Q: What is the target, and where does the binder sit?

A: It is a DUF3783 domain-containing protein from Mesotoga, possibly just one domain. The site spans helices, a strand and loop residues, mixing charged and nonpolar side chains.

Q: Here is the target sequence: MSEAGHKRSILLYCDRSAFERLLDLFADVSLIDCKGQENEIIGEILENGEGVRKEKTGNGEDGLCYAVFDGFSDESLGNAIDTIRHYTGREWVFATTTESNLSWRMNELLIELTEEHNYFRKARQKKVE

And the 63-residue starting minibinder: MKSFTIEIEGYSFLILISEFLGVETIPLKVKDENITYIEPFDEEETLEFILDILKEYVEYKKR

Predicted starting complex, target first:
């Protein structure tokens, strides 16, 4: 029986090398490669694992990787984030699924996550200055 | 590892403090639309500083 009662998933939007490295680090977690699924609905990606593929539209920012967690407890979420950062060396944006964003397309979510990431980065720089 | 939720005007943020990399704060916003994480704050950043940034973010999103 899983800790969340059912399946835990991580939606990954990153280069293939990072994805493959993470496969070895998570045992009871469904890792889903979301490259090529930019126009698919988040909730459908979680249900199918491989949604309908379309032409790439790539709405993430160059140099950023994204991980979206579904079904994690707070403690397991923190551990997973630390693991991903430690073992991949990429610049990550992390999020969780919500009732609201399950109906969003992946590209819509990537755009919002990028905006929030950049806002906080600039806000922290501004406060320090 | 410690965690707690902060709510500002209907926006919820989950703060995670990881023992692996020292004190890390990763706010989560949950208001029916999205949740995001930001990079961990260094140990010299205070909860007050984090709260100020979150309040400014909420005002930015409300526009």
């Amino acid at each position: 029986m899983s800790e969340a009662g059912h399946k835990r998933s991580i939606l990954l939007y990153c280069d293939r090398s990072a994805f493959e490295r993470l496969l070895d680090l998570f045992a009871d977690v469904s890792l889903i490669d979301c490259k090529g699924q930019e126009n698919e609905i988040i909730g459908e990606i979680l249900e199918n694992g491989e949604g309908v593929r379309k032409e790439k539209t790539g709405n993430g920012e160059d140099g950023l990787c994204y991980a979206v967690f579904d079904g994690f407890s707070d403690e397991s979420l923190g551990n997973a984030i630390d693991t991903i950062r430690h073992y991949t060396g990429r610049e990550w944006v992390f999020a969780t699924t919500t009732e609201s964003n399950l109906s969003w397309r992946m590209n819509e979510l990537l755009i919002e996550l990028t905006e929030e990431h950049n806002y906080f980065r600039k806000a922290r720089q501004k406060k320090v200055e | 590892m410690k965690s707690f939720t902060i709510e500002i005007e209907g926006y919820s943020f989950l703060i995670l403090i990881s023992e692996f990399l020292g004190v890390e704060t990763i706010p989560l916003k949950v208001k029916d639309e999205n949740i995001t994480y930001i990079e961990p704050f260094d140990e010299e950043e205070t909860l007050e500083f984090i709260l100020d940034i979150l309040k400014e973010y909420v005002e930015y999103k409300k526009r």

How are substitutions in the binder judged?

A: Structures and outcomes alike are computed, not measured. Each mutant is made from the best design so far and compared with it, and only improvements carry forward.

Q: Is the Glu39Tyr mutant predicted to bind the target more strongly?

A: No, it appears comparable. On binder strand 4, tyrosine removes a negative charge near target Glu91 and trades contact with target His117 for Phe120 and Arg124, without net benefit.

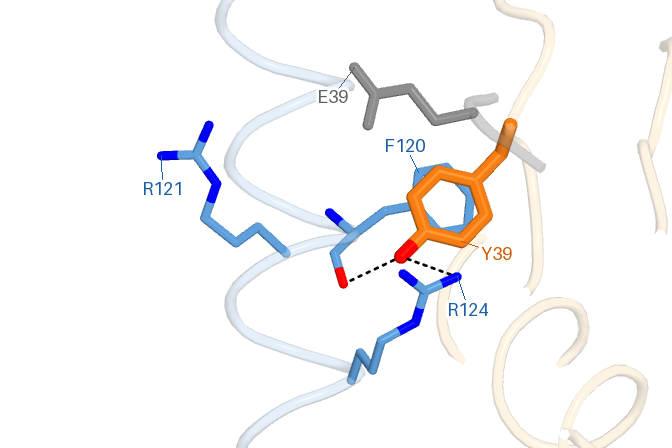
Glu39Tyr by target Phe120, Arg121 and Arg124, with the old side chain gray (overlaid on the new pose), the new orange and the target blue. These views use one predicted model apiece and draw its polar contacts as dashes; the discussion ignores those that don't recur across predictions.

Q: Will the target be bound less tightly after Leu21Phe + Glu33Ile + Tyr37Phe + Leu54Phe?

A: No, about equally tightly, by prediction. The binder's Phe21 and Ile33 meet target Asp82 and Trp104 respectively, while position 37 shifts from target Phe94 to Phe120, which position 54 still touches. Losses elsewhere, including a salt bridge, may offset the gains.

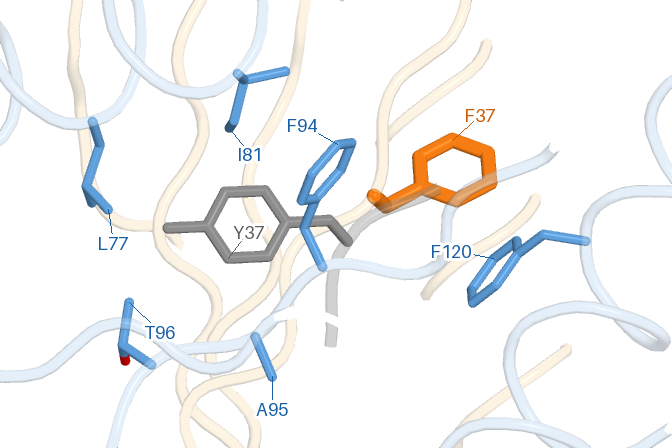
Tyr37Phe near target Phe94 and Phe120.

Q: Would Glu33Lys be considered an affinity-maturing change?

A: No, predicted affinity stays flat. Either loop residue only grazes target Thr98 and Ser100, which may be why reversing the charge matters little.

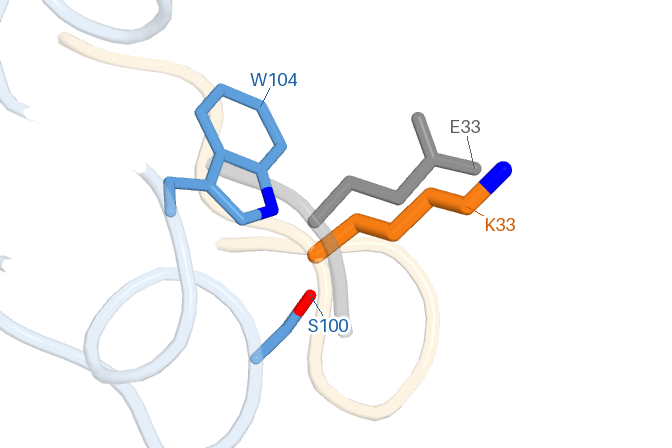
Glu33Lys near target Ser100 and Trp104.

Q: Does Lys61Ile reduce binding to the target?

A: No, modelled binding holds. The binder's helix loses a salt bridge to target Glu112 and isoleucine finds no lasting partner, so that bridge seems dispensable.

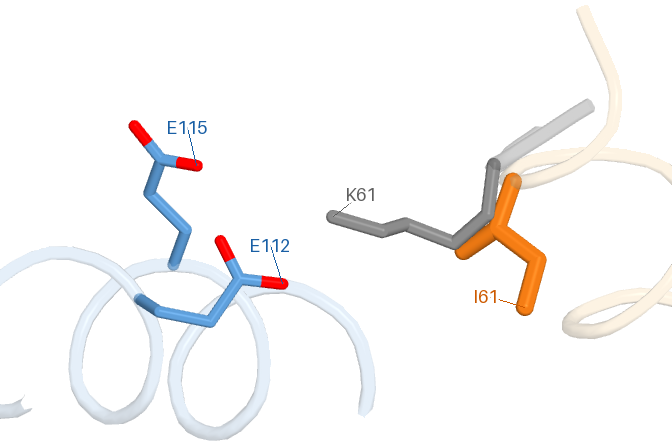
Lys61Ile near target Glu112 and Glu115.

Q: I'm tempted to drop Thr36Arg. Would that mean missing a better binder?

A: Yes, keep it; it is predicted to bind better and carries forward. Threonine on strand 4 touched target Glu116. Arginine instead forms a salt bridge with target Asp74 and touches Thr98, while its backbone hydrogen-bonds to that of target Thr96. Opposite charges and strand pairing probably help seat the binder.

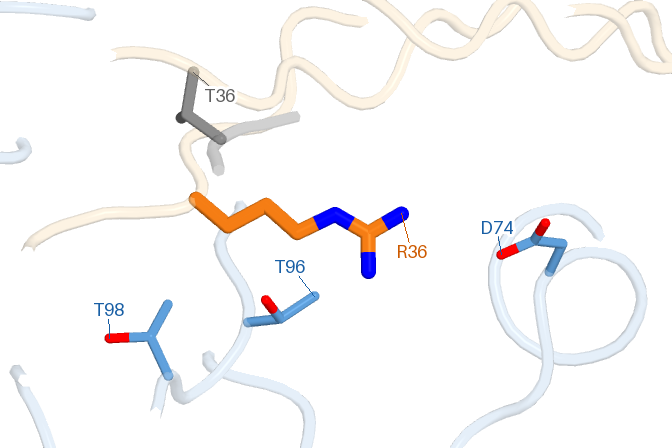
Thr36Arg by target Asp74, Thr96 and Thr98, with the old binder overlaid on the new pose.

Q: Is Arg36Leu + Pro40Glu + Glu45Gln + Tyr60Asn predicted to bind more strongly?

A: No, it appears to bind far more weakly, and cannot be placed reliably. The replaced residues contacted target Asp74, Phe94, Arg124 and Tyr119 respectively, but no single substitution can be blamed.

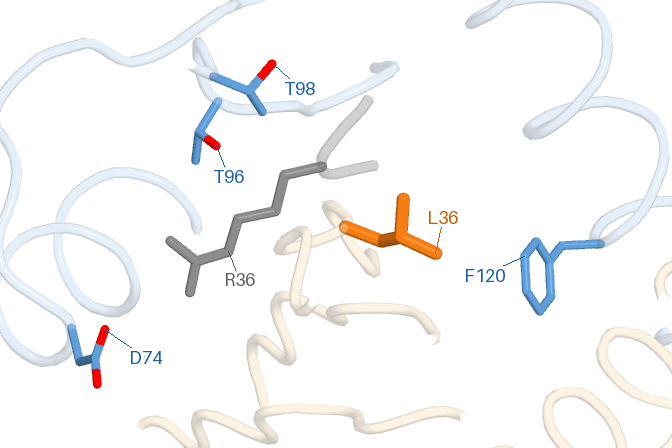
Arg36Leu overlaid on the earlier pose, near target Asp74, Thr96 and Thr98.

Q: Will the target be bound less tightly after Glu39Tyr, now alongside Arg36?

A: Yes, less tightly in the prediction. Binder Glu39 now has a salt bridge to target Arg124; tyrosine keeps the packing but cannot pair charges. That may explain why a formerly neutral substitution now hurts.

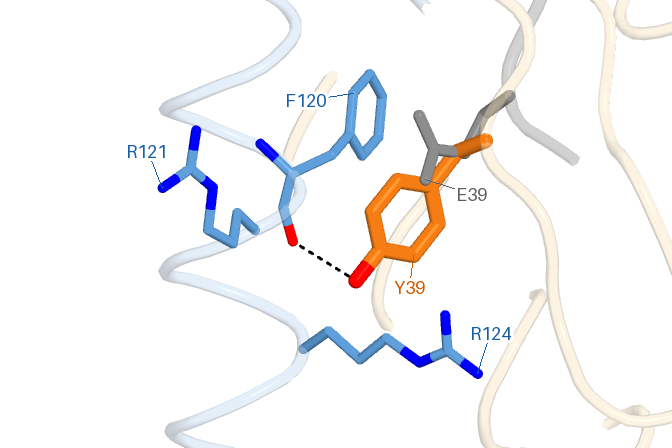
Glu39Tyr beside target Phe120, Arg121 and Arg124.

Q: Would Pro27His count as affinity-maturing?

A: Yes, predicted affinity rises greatly, and it carries forward. Proline on strand 3 had no stable contact, whereas histidine lies against target Gly78 and Ile81 and hydrogen-bonds to Asp82. Its polar ring seems to suit this helix face, and removing proline may also help the strand.

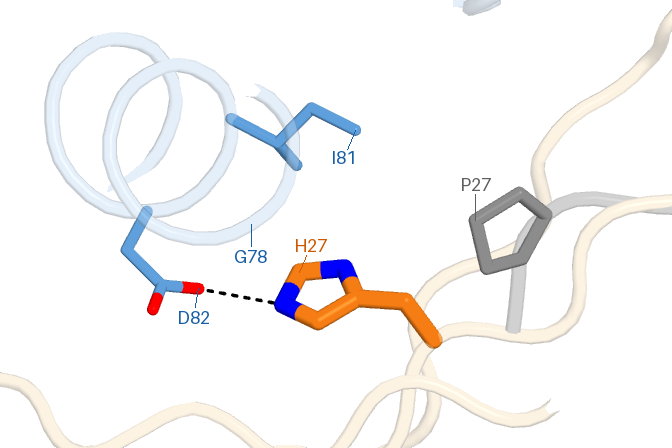
Pro27His by target Gly78, Ile81 and Asp82, with the old binder overlaid on the new pose.

Q: Does Ser18Ala + Leu21His + Thr25Gln + Asn34Leu reduce binding?

A: Yes, it sharply reduces predicted binding. Binder positions 18 and 27 lose hydrogen bonds to target Asp82, though His21 gains one and Gln25 stays marginal. Position 34 loses target Ser100, Asn101 and Trp104. The thinner polar network is a plausible cause.

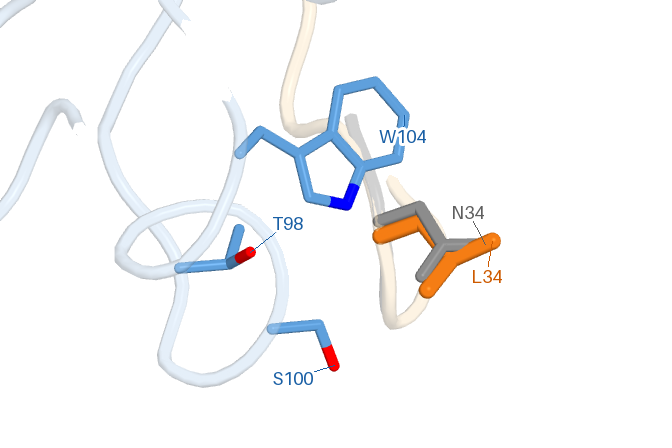
Asn34Leu near target Thr98, Ser100 and Trp104.

Q: If I drop Ile38Val, am I missing a better binder?

A: No, it is expected to bind about the same. The smaller valine loses target Leu77 and Ala95 but keeps Ile81 and the backbone pairing with Phe94, which apparently suffices.

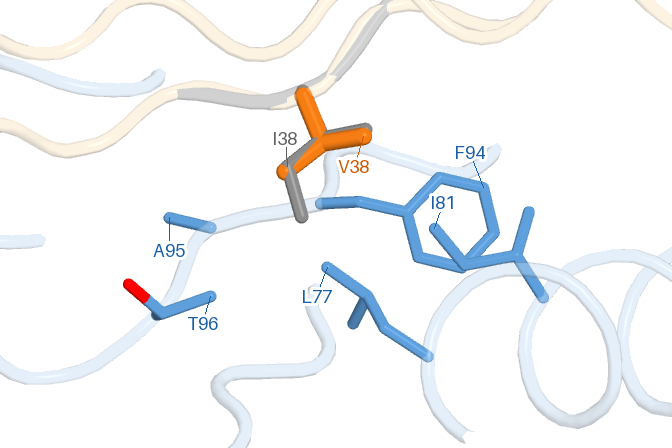
Ile38Val among target Leu77, Ile81, Phe94 and Ala95.

Q: Is Ile53Tyr predicted to bind more strongly?

A: No, it appears far weaker. This helix position keeps target Phe120 but exchanges Arg124 and Lys127 for Ala123. Distant contacts change too, suggesting the bulky ring shifts the binder.

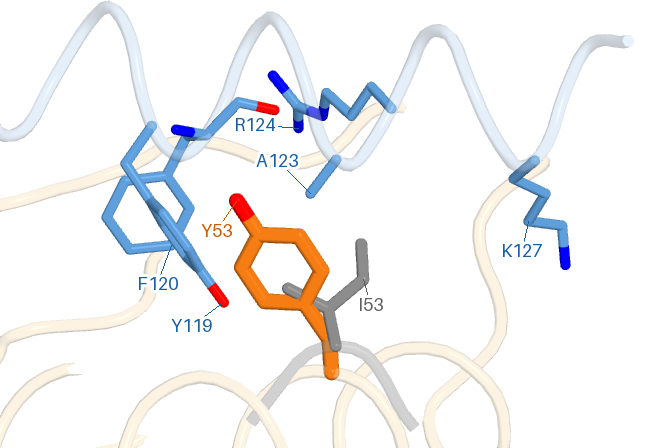
Ile53Tyr near target Phe120, Ala123, Arg124 and Lys127.

Q: Will the target be held less tightly after Thr25Arg + Glu33Pro + Asn34Asp + Asp42Glu?

A: No, more tightly, by prediction, so all four carry forward. The contacts don't readily explain it. Binder positions 33 and 34 keep their partners, Glu42 retains only the target Arg85 salt bridge, and the formerly marginal position 25 puts a like charge near that arginine.

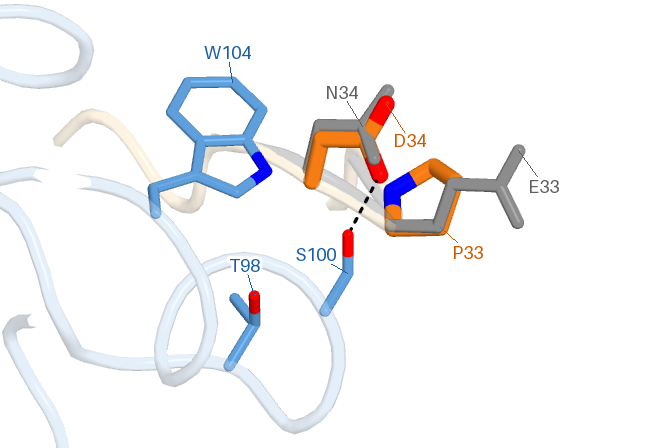
Asn34Asp + Glu33Pro near target Thr98, Ser100 and Trp104.

Q: Would His27Glu be an affinity-maturing change?

A: No, it erodes predicted affinity. Glutamate only brushes target Gly78 and Ile81 and loses the hydrogen bond to Asp82, whose negative charge may repel it.

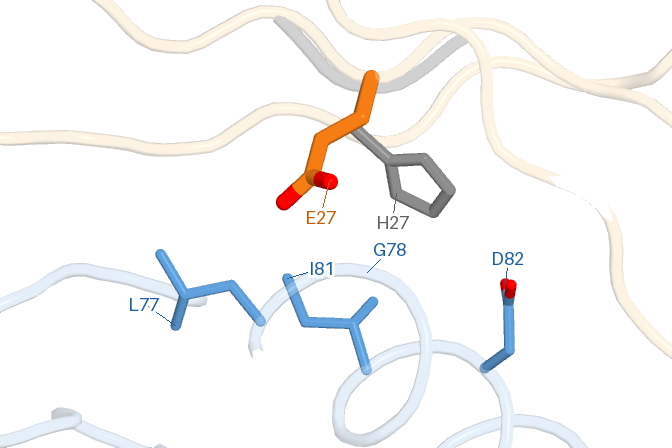
His27Glu near target Gly78, Ile81 and Asp82.

Q: Does Phe20Leu reduce binding?

A: Yes, modelled binding falls. This strand 2 residue keeps target Asp82 and His86 but loses Thr83. A broad aromatic ring probably covers that helix surface better.

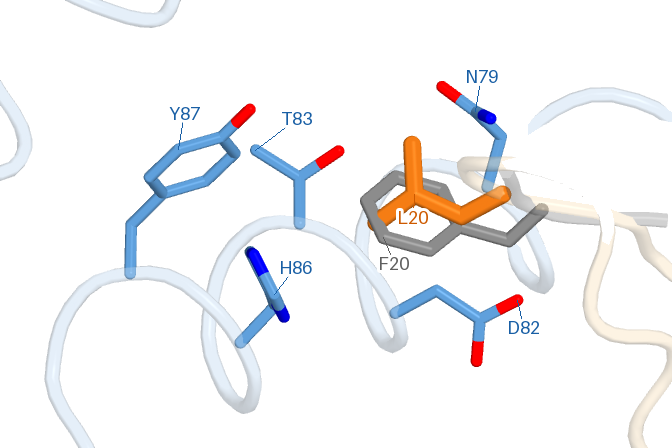
Phe20Leu beside target Asp82, Thr83 and His86.

Q: Would dropping Met1Arg + His27Thr + Leu28Val + Ile35Trp mean missing a better binder?

A: No, drop it; predicted binding declines steeply. Binder positions 1, 27 and 28 lose all lasting contact. Isoleucine 35 rested on target Trp104 and Glu112, while tryptophan merely skims Thr98. The individual costs can't be separated.

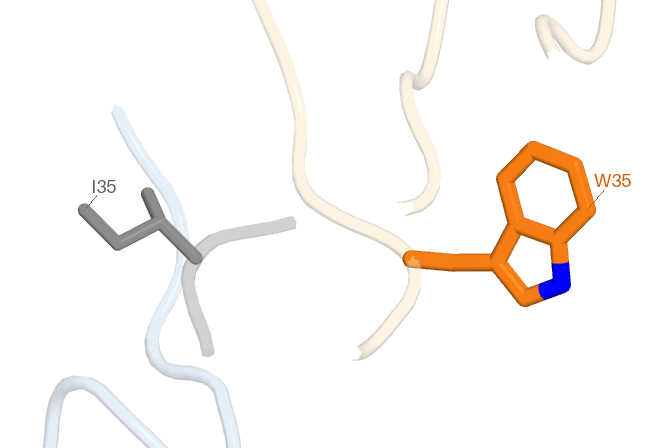
Ile35Trp, with the old binder overlaid on the new pose and no target residue close enough to draw.

Q: Is Asp32Leu predicted to bind more strongly?

A: Yes, it appears stronger, and carries forward. Aspartate on strand 3 hardly reached target Thr98; leucine rests against target Glu116, and binder Val30 gains target Phe120. An uncharged side chain probably sits more easily beside that glutamate.

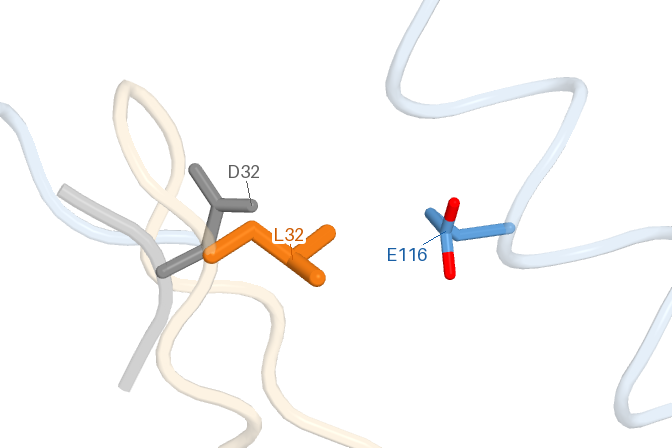
Asp32Leu beside target Glu116.

Q: Will the target be bound less tightly after Tyr37Leu?

A: No, about equally tightly in the model. Leucine loses target Val93 but keeps Glu116, His117 and Phe120, so a ring seems optional here.

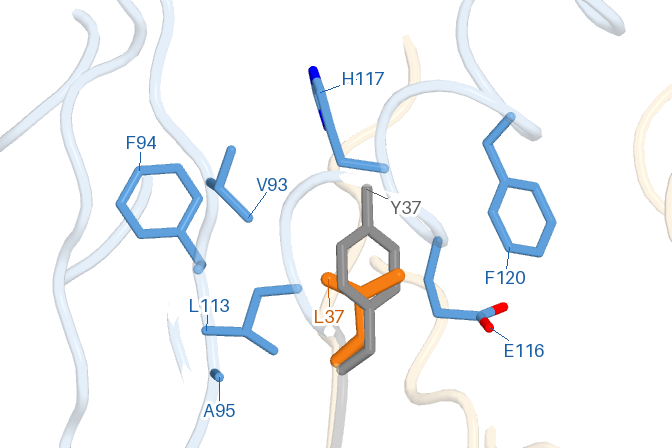
Tyr37Leu among target Val93, Glu116, His117 and Phe120.

Q: Would Glu19Ser + Tyr37Thr + Phe41Tyr + Tyr57His mature affinity?

A: No, it greatly erodes predicted affinity. Binder Thr37 keeps only target Glu116, now with a hydrogen bond, while position 57 loses its own bond to that residue. Positions 19 and 41 change little. Lost packing at 37 may contribute, but isn't tested alone.

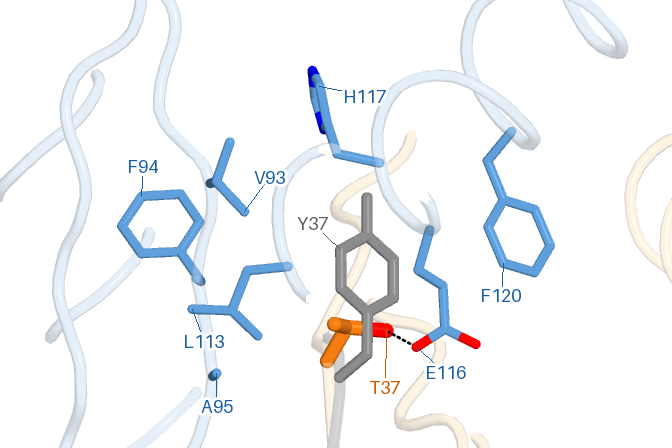
Tyr37Thr among target Val93, Glu116, His117 and Phe120.

Q: Does Phe20Trp reduce binding?

A: No, predicted binding holds. Tryptophan keeps phenylalanine's partners and adds target Tyr87, but binder Leu21 loses target His86, perhaps cancelling the gain.

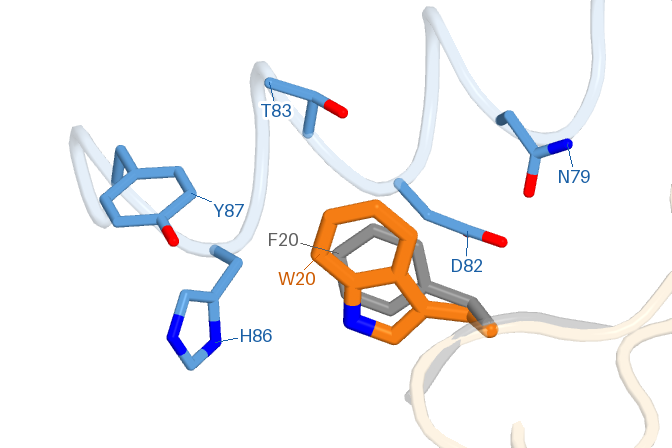
Phe20Trp beside target Asp82, Thr83, His86 and Tyr87.

Q: Which design is best overall?

A: The one with Thr25Arg + Pro27His + Asp32Leu + Glu33Pro + Asn34Asp + Thr36Arg + Asp42Glu. It is predicted to bind far better than the start, with a confidently modelled interface.

Its sequence is: MKSFTIEIEGYSFLILISEFLGVERIHLKVKLPDIRYIEPFEEEETLEFILDILKEYVEYKKR

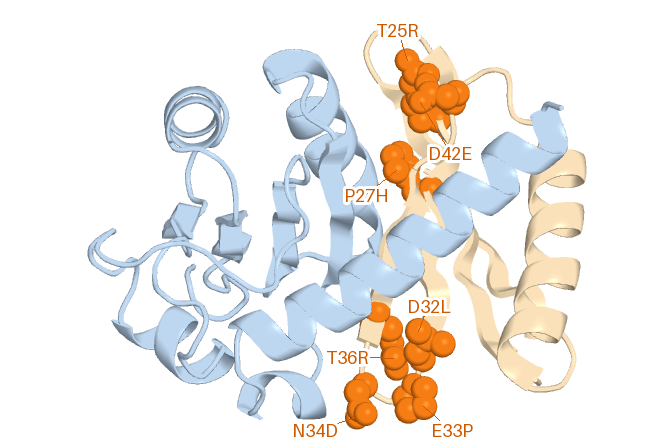
The final complex, with the target pale blue, the binder pale orange and substituted side chains as orange spheres.

Q: What does this target want from a binder?

A: The predictions favor a binder strand paired with target Phe94 and Thr96, carrying arginine at 36, tyrosine or leucine at 37, isoleucine or valine at 38, and glutamate at 39 facing target Arg124. The salt bridge from binder Arg36 is absent in the final model, so its backbone pairing may matter more.

Around target Asp82, they favor histidine at binder position 27 and an aromatic ring at 20. Near target Glu116 and Phe120, they favor leucine at 32 and isoleucine at 53. They disfavor glutamate at 27, leucine at 20 and tyrosine at 53. Combined mutants suggest, less certainly, keeping 34 polar, Ile35 and Tyr57 in place, and avoiding a small polar residue at 37.